# Mutating a minibinder against a fungal ribosomal protein/NADH dehydrogenase domain

The target is a fungal protein containing a ribosomal protein/NADH dehydrogenase domain. Its binding site combines a helix with a neighbouring strand, offering hydrophobic side chains, charged groups and exposed backbone.

Target sequence: MRRSSTIDCQPSSPNSTTTMASRAIPKAVRELRLHLCQSGQGSAGARQYLVQNYAAIKSANPETPFLVREASGVPARLYARFERGLERSVDLEGASAADVEKRVSQLLSS

The starting minibinder, 73 residues long: GWKEIFRKYFPDFDERQLVLQQIMLKAMEEIIEKGGKNAKAAARKKFKNYFDFFEDEKEGEKKAEEFIEKVFQ

A model of the two together, with the target as the first chain:
Amino acid sequence: MRRSSTIDCQPSSPNSTTTMASRAIPKAVRELRLHLCQSGQGSAGARQYLVQNYAAIKSANPETPFLVREASGVPARLYARFERGLERSVDLEGASAADVEKRVSQLLSS
Amino acid sequence: GWKEIFRKYFPDFDERQLVLQQIMLKAMEEIIEKGGKNAKAAARKKFKNYFDFFEDEKEGEKKAEEFIEKVFQ
């Protein structure tokens, strides 16, 4: 909170490569879908990221569906559906929780 | 305890949605620890915000209400 003036949280704090503002999902993103394995080591970073950040993401973006689909043996992958049916995805398999956050931010900012 | 009641009302989480189970248990634990007369309403709101997990929203809402009434008497 800069001068503690008008902000309930820090929407644009530049204290690291990742900020609370990175939890804001662009309006062009209509839906997020995360596929991962509920127990596999390749999804461990994605699972940790989700457990740590899901509540904050939903709170900041209540209108954007964030679907989590767990299946045995499924590689961790995040899909973003944009306007006009455009869909992009990013591979999260094997990534650490910090790498997952970075890749998610990159996917959403493209 | 309430965690046993939770598993009774949401048995599918135990085998197919372990991460979602962890998220819901964490949220409910925080509400129950905080307590107070508003805990029941807070629990309803949390389940409503998280119904993206359920393919059938009406069935999920029905289960959530039954769980809440059992736990927050």

On the target, the helical side of the site carries Arg47, Leu50, Val51, Tyr54 and Lys58, while the strand runs from Phe66 to Ala71. Every structure and binding effect described here is a computational prediction, not a measurement. Each mutant is built from, and compared with, the best binder so far, called the template.

## Leu20 to Ala and Phe53 to Leu

Leu20 to Ala with Phe53 to Leu is worth a look, because the pair greatly improves predicted binding. Ala20 gives up leucine's contact with target Val68 but keeps the backbone hydrogen bond to Glu70. Leu53 lies against target Tyr54, as phenylalanine did, and also reaches Val68, while binder Asp52 gains contact with target Leu67. Smaller side chains may let the binder settle closer, though neither mutation is tested alone. This mutant becomes the template.

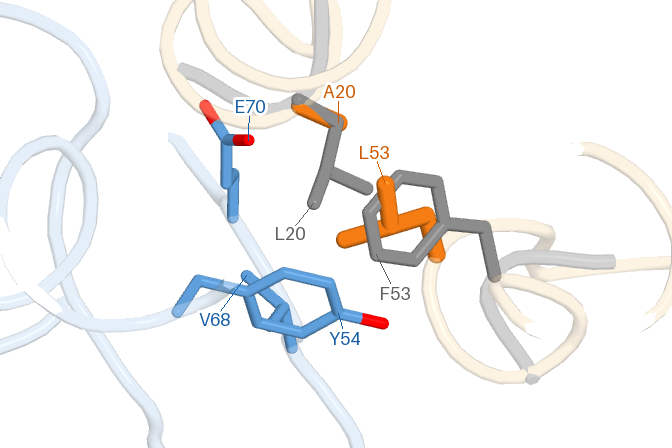
Leu20 to Ala and Phe53 to Leu, with old side chains in gray, new ones in orange, and target Tyr54, Val68 and Glu70 in blue. Each close-up shows one of several predicted models, with close polar atoms joined by dashes; the text counts only contacts that most of the models share.

## Asp52 to Leu

The binder is modified through Asp52 to Leu, and its predicted affinity falls sharply. Aspartate forms a salt bridge with target Lys58 and hydrogen bonds with Tyr54 and the Phe66 backbone, linking both sides of the site. Leucine can make none of these bonds, which probably explains why the mutant has no reliable placement on the target. Asp52 stays.

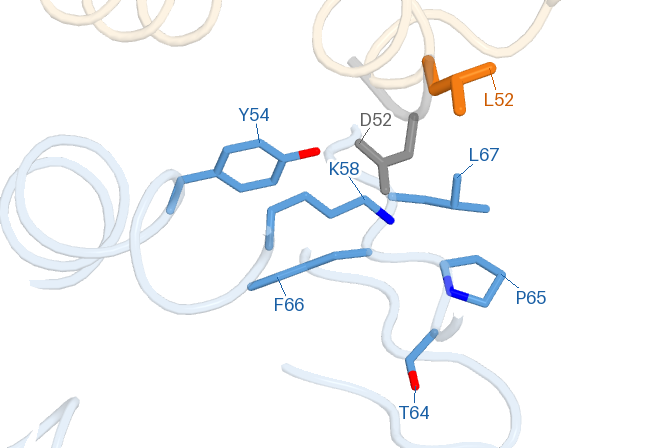
Asp52 to Leu beside target Tyr54, Lys58, Phe66 and Leu67.

## Leu53 to Met

The Leu53 to Met mutant should bind less tightly than the template, according to the prediction. Methionine still touches target Tyr54 and Val68 and adds a backbone hydrogen bond to Arg69. However, binder Asp52 loses its hold on target Phe66 while picking up Pro65, and binder Val19 leaves target Leu50. The longer side chain may nudge the binder out of position, so leucine is kept.

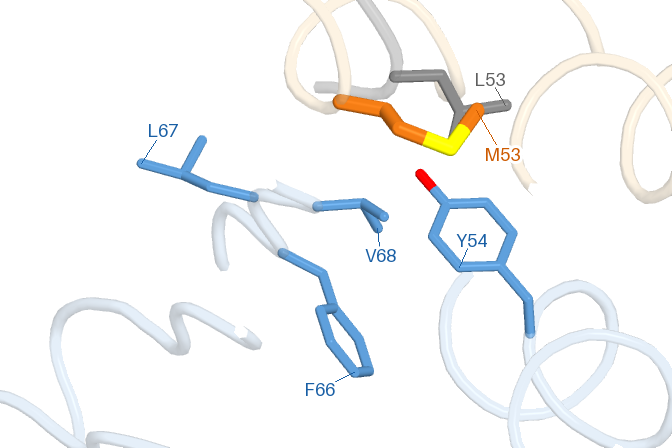
Leu53 to Met near target Tyr54, Phe66 and Val68.

## Tyr50 to Glu

The predicted outcome of Tyr50 to Glu is a loss of binding. The binder's tyrosine rests against target Tyr54 and Lys58. Glutamate keeps only the Tyr54 contact, despite a charge that could attract lysine, and binder Asp52 loses its hydrogen bond to that tyrosine. A broad ring seems to suit this surface better, and Tyr50 remains.

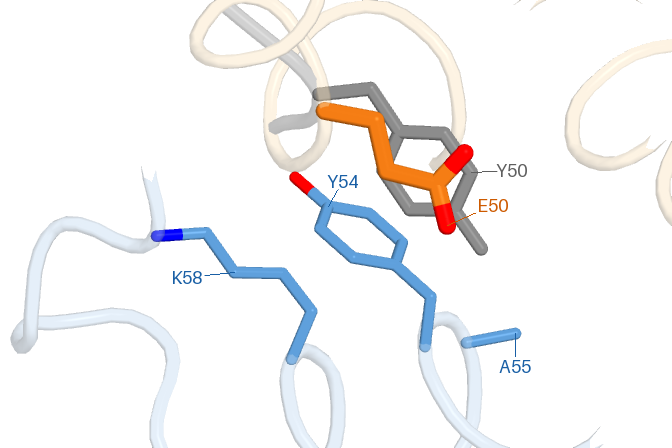
Tyr50 to Glu facing target Tyr54, Ala55 and Lys58.

## Leu18 to Pro

Leu18 to Pro deserves a look, because it leaves predicted binding about the same. Both residues touch target Gln38, but proline, which has no amide hydrogen, loses the backbone hydrogen bond to Glu70. Elsewhere, the binder gains a contact with target Pro65 and loses one with Leu50. The bond appears dispensable or compensated for, and the template is unchanged.

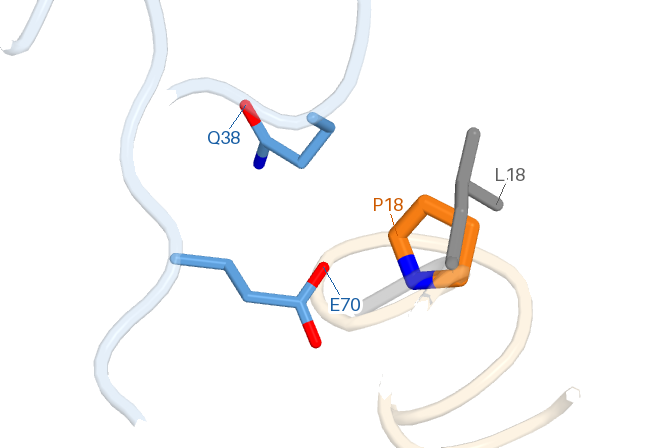
Leu18 to Pro with target Gln38 and Glu70.

## Val19 to Arg

With Val19 changed to Arg, the binder's computed affinity drops steeply. Valine nestles among target Arg47, Leu50 and Glu70, with its backbone bonded to Glu70. The mutant finds no dependable bound position, plausibly because a long, positive side chain crowds this spot and repels target Arg47. The mutation is dropped.

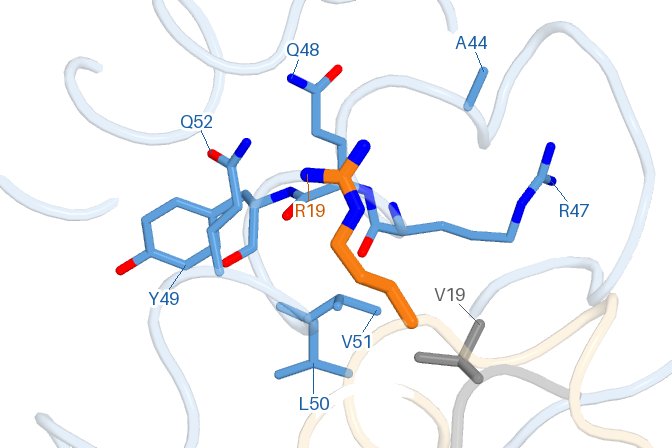
Val19 to Arg, overlaid on the template's pose, near target Arg47, Leu50 and Val51.

## Leu18 to Pro and Leu53 to Tyr

The mutant combining Leu18 to Pro and Leu53 to Tyr is expected to bind less tightly than the template. Pro18 again loses its bond to target Glu70. Tyr53 retains contact with target Tyr54 and Val68 and adds a backbone hydrogen bond to Arg69, just as methionine did. Since proline alone is neutral, the bulky tyrosine is the likelier cause. Neither is kept.

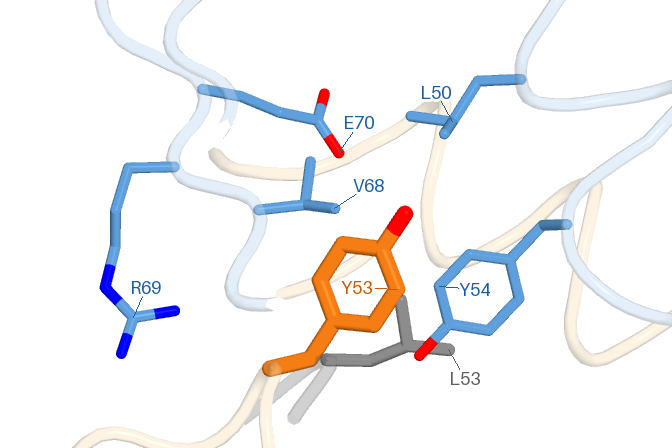
Leu53 to Tyr among target Tyr54, Val68 and Arg69.

## Asp14 to Glu

The outcome of Asp14 to Glu is a predicted gain in binding. Neither residue, in the binder's second helix, makes a lasting contact with the target, so contacts do not explain the result. Glutamate keeps the charge and generally favors helices more than aspartate, which might steady this segment. Glu14 joins the template.

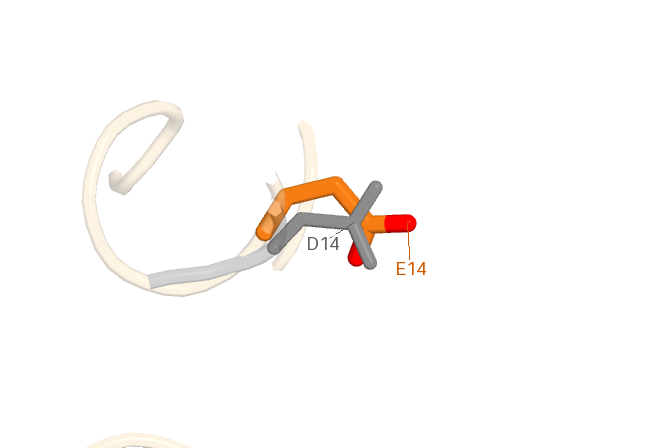
Asp14 to Glu, with no target residue close enough to draw.

## Leu18 to Thr and Leu53 to Val

Leu18 to Thr with Leu53 to Val merits attention, because it severely impairs predicted binding. In the template, these leucines cover target Gln38, Tyr54 and Val68; the mutant cannot be placed with confidence. Both replacements are shorter and branch near the backbone, which could cost reach or helix stability. Their effects cannot be separated, and both are discarded.

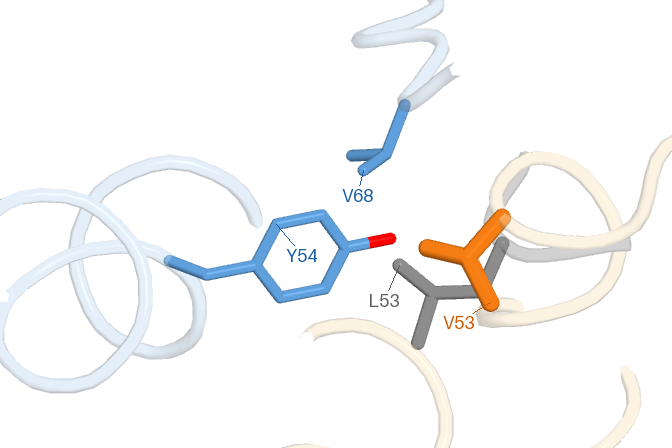
Leu53 to Val, overlaid on the template's pose, beside target Tyr54 and Val68.

## Gln17 to Arg and Val19 to Asn

The binder is altered through Gln17 to Arg and Val19 to Asn, and its modelled affinity plunges. Gln17, in a loop, only grazes target Glu70, whereas Val19 sits against target Arg47 and Leu50. No convincing complex emerges. Asparagine may be too polar for valine's niche, but the new arginine could also contribute. The template stands.

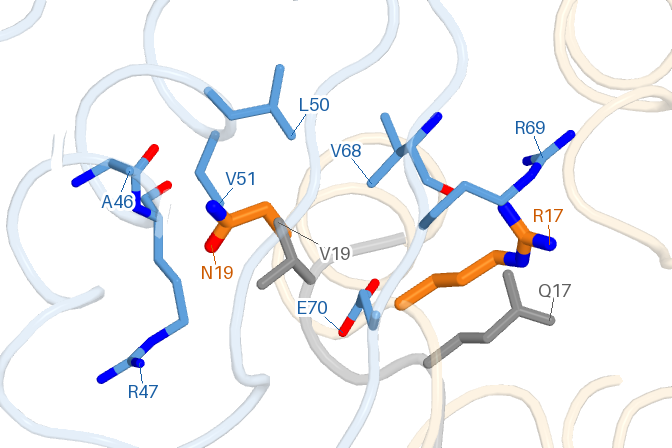
Gln17 to Arg and Val19 to Asn, overlaid on the template's pose, near target Arg47, Leu50 and Glu70.

## Asn49 to Leu

The Asn49 to Leu mutant is predicted to bind far less tightly than the template. Asparagine only brushes target Lys58, which hardly explains why the mutant lacks a reliable pose. Its polar side chain might help shape the binder helix that presents Tyr50, Asp52 and Leu53. Asn49 is retained.

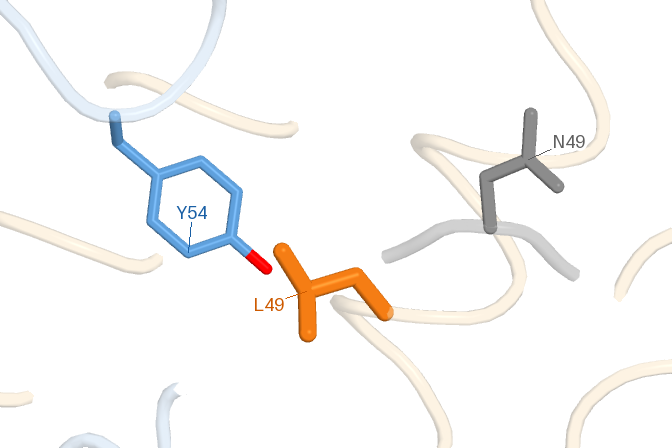
Asn49 to Leu, overlaid on the template's pose, with target Tyr54.

## Ile31 to Val and Ala64 to Leu

The computed outcome of Ile31 to Val with Ala64 to Leu is weaker binding. Neither helical position steadily touches the target, before or after. Yet binder Arg16 loses its hydrogen bond to the target's Glu70 backbone and binder Phe51 leaves target Pro65, although binder Asn49 gains a backbone bond to target Lys58. Altered packing within the binder may be reaching the interface. Neither mutation is adopted.

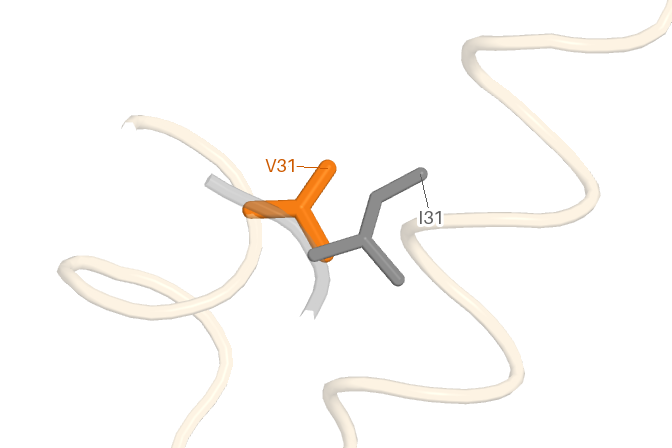
Ile31 to Val, with no target residue near enough to show.

## Val19 to Thr and Phe51 to Val

Val19 to Thr with Phe51 to Val is worth examining, because it improves predicted binding. Threonine has valine's shape and preserves both the packing against target Arg47 and Leu50 and the backbone bond to Glu70, while its hydroxyl adds a hydrogen bond to that glutamate. Val51 gives up phenylalanine's contact with target Pro65. The new bond is an appealing explanation, but either mutation could be responsible. Both enter the template.

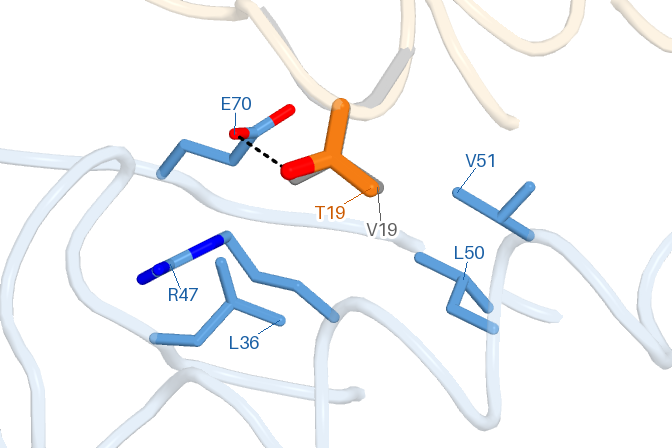
Val19 to Thr among target Arg47, Leu50 and Glu70.

## Lys26 to Asn

When Lys26 becomes Asn, the binder's predicted affinity falls a long way. Lysine has no stable target contact, and asparagine merely skims target Val51. Farther off, binder Arg16 loses its bond to target Glu70, and binder Glu55 parts from target Arg69. Asparagine is a poor helix former and may unsettle the binder's third helix. Lys26 stays.

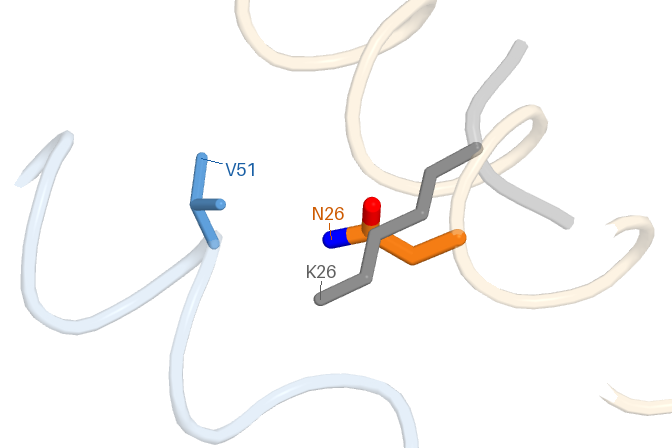
Lys26 to Asn near target Val51.

## Gln22 to Arg

The Gln22 to Arg mutant is expected to bind much less tightly than the template. Either side chain lies against target Val51, but binder Leu18 loses its backbone bond to target Glu70. Proline sheds that bond without penalty in an earlier template, so this loss seems insufficient. Added bulk or positive charge may matter more. Gln22 is kept.

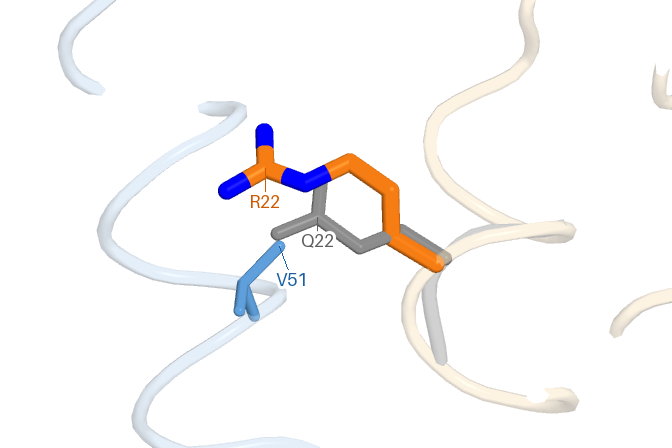
Gln22 to Arg beside target Val51.

## Glu55 to Ile

The outcome of Glu55 to Ile is a large loss of predicted binding. This loop glutamate leans on target Arg69, and with isoleucine there is no trustworthy bound arrangement. A branched hydrocarbon may forfeit a favorable charge near the arginine or distort the loop. The mutation is not carried forward.

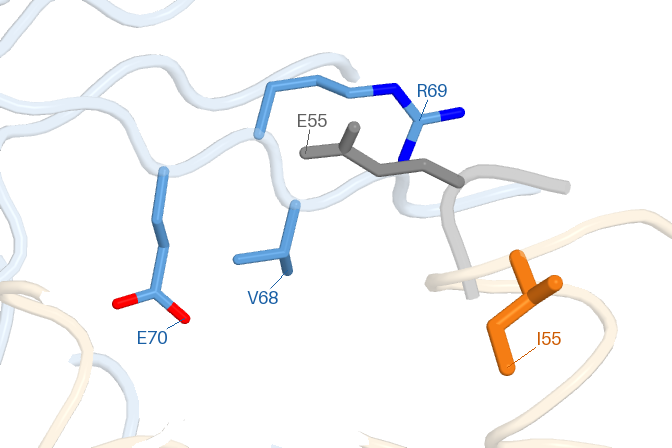
Glu55 to Ile, overlaid on the template's pose, near target Val68, Arg69 and Glu70.

## What this target wants from a binder

The best design carries Asp14 to Glu, Val19 to Thr, Leu20 to Ala, Phe51 to Val and Phe53 to Leu. It is predicted to bind far better than the starting binder, with a confidently modelled interface.

Final sequence: GWKEIFRKYFPDFEERQLTAQQIMLKAMEEIIEKGGKNAKAAARKKFKNYVDLFEDEKEGEKKAEEFIEKVFQ

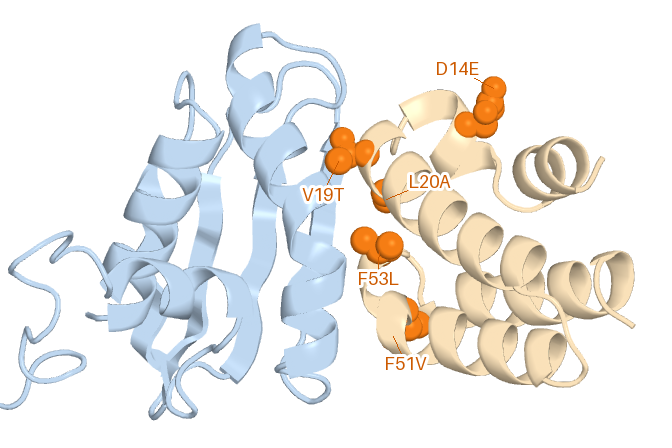
The final complex, with the target in pale blue, the binder in pale orange and side chains that differ from the start as orange spheres.

The predictions favor a binder that engages helix and strand together. Binder positions 18 to 20 make backbone hydrogen bonds to target Glu70, supported by binder Arg16. Position 19 suits a compact, branched valine or threonine against target Arg47 and Leu50, while binder Gln22 and Ile23 cover target Val51.

Across the site, the favored binder has an aromatic ring at 50 against target Tyr54, aspartate at 52 for target Lys58 and the Phe66 backbone, leucine at 53 between target Tyr54 and Val68, and glutamate at 55 beside target Arg69.

The predictions argue against arginine at binder position 19 or 22, longer or bulkier residues at 53, and hydrophobic replacements at 49, 52 or 55. They also favor glutamate at 14 and lysine at 26, so even positions without a steady target contact need care.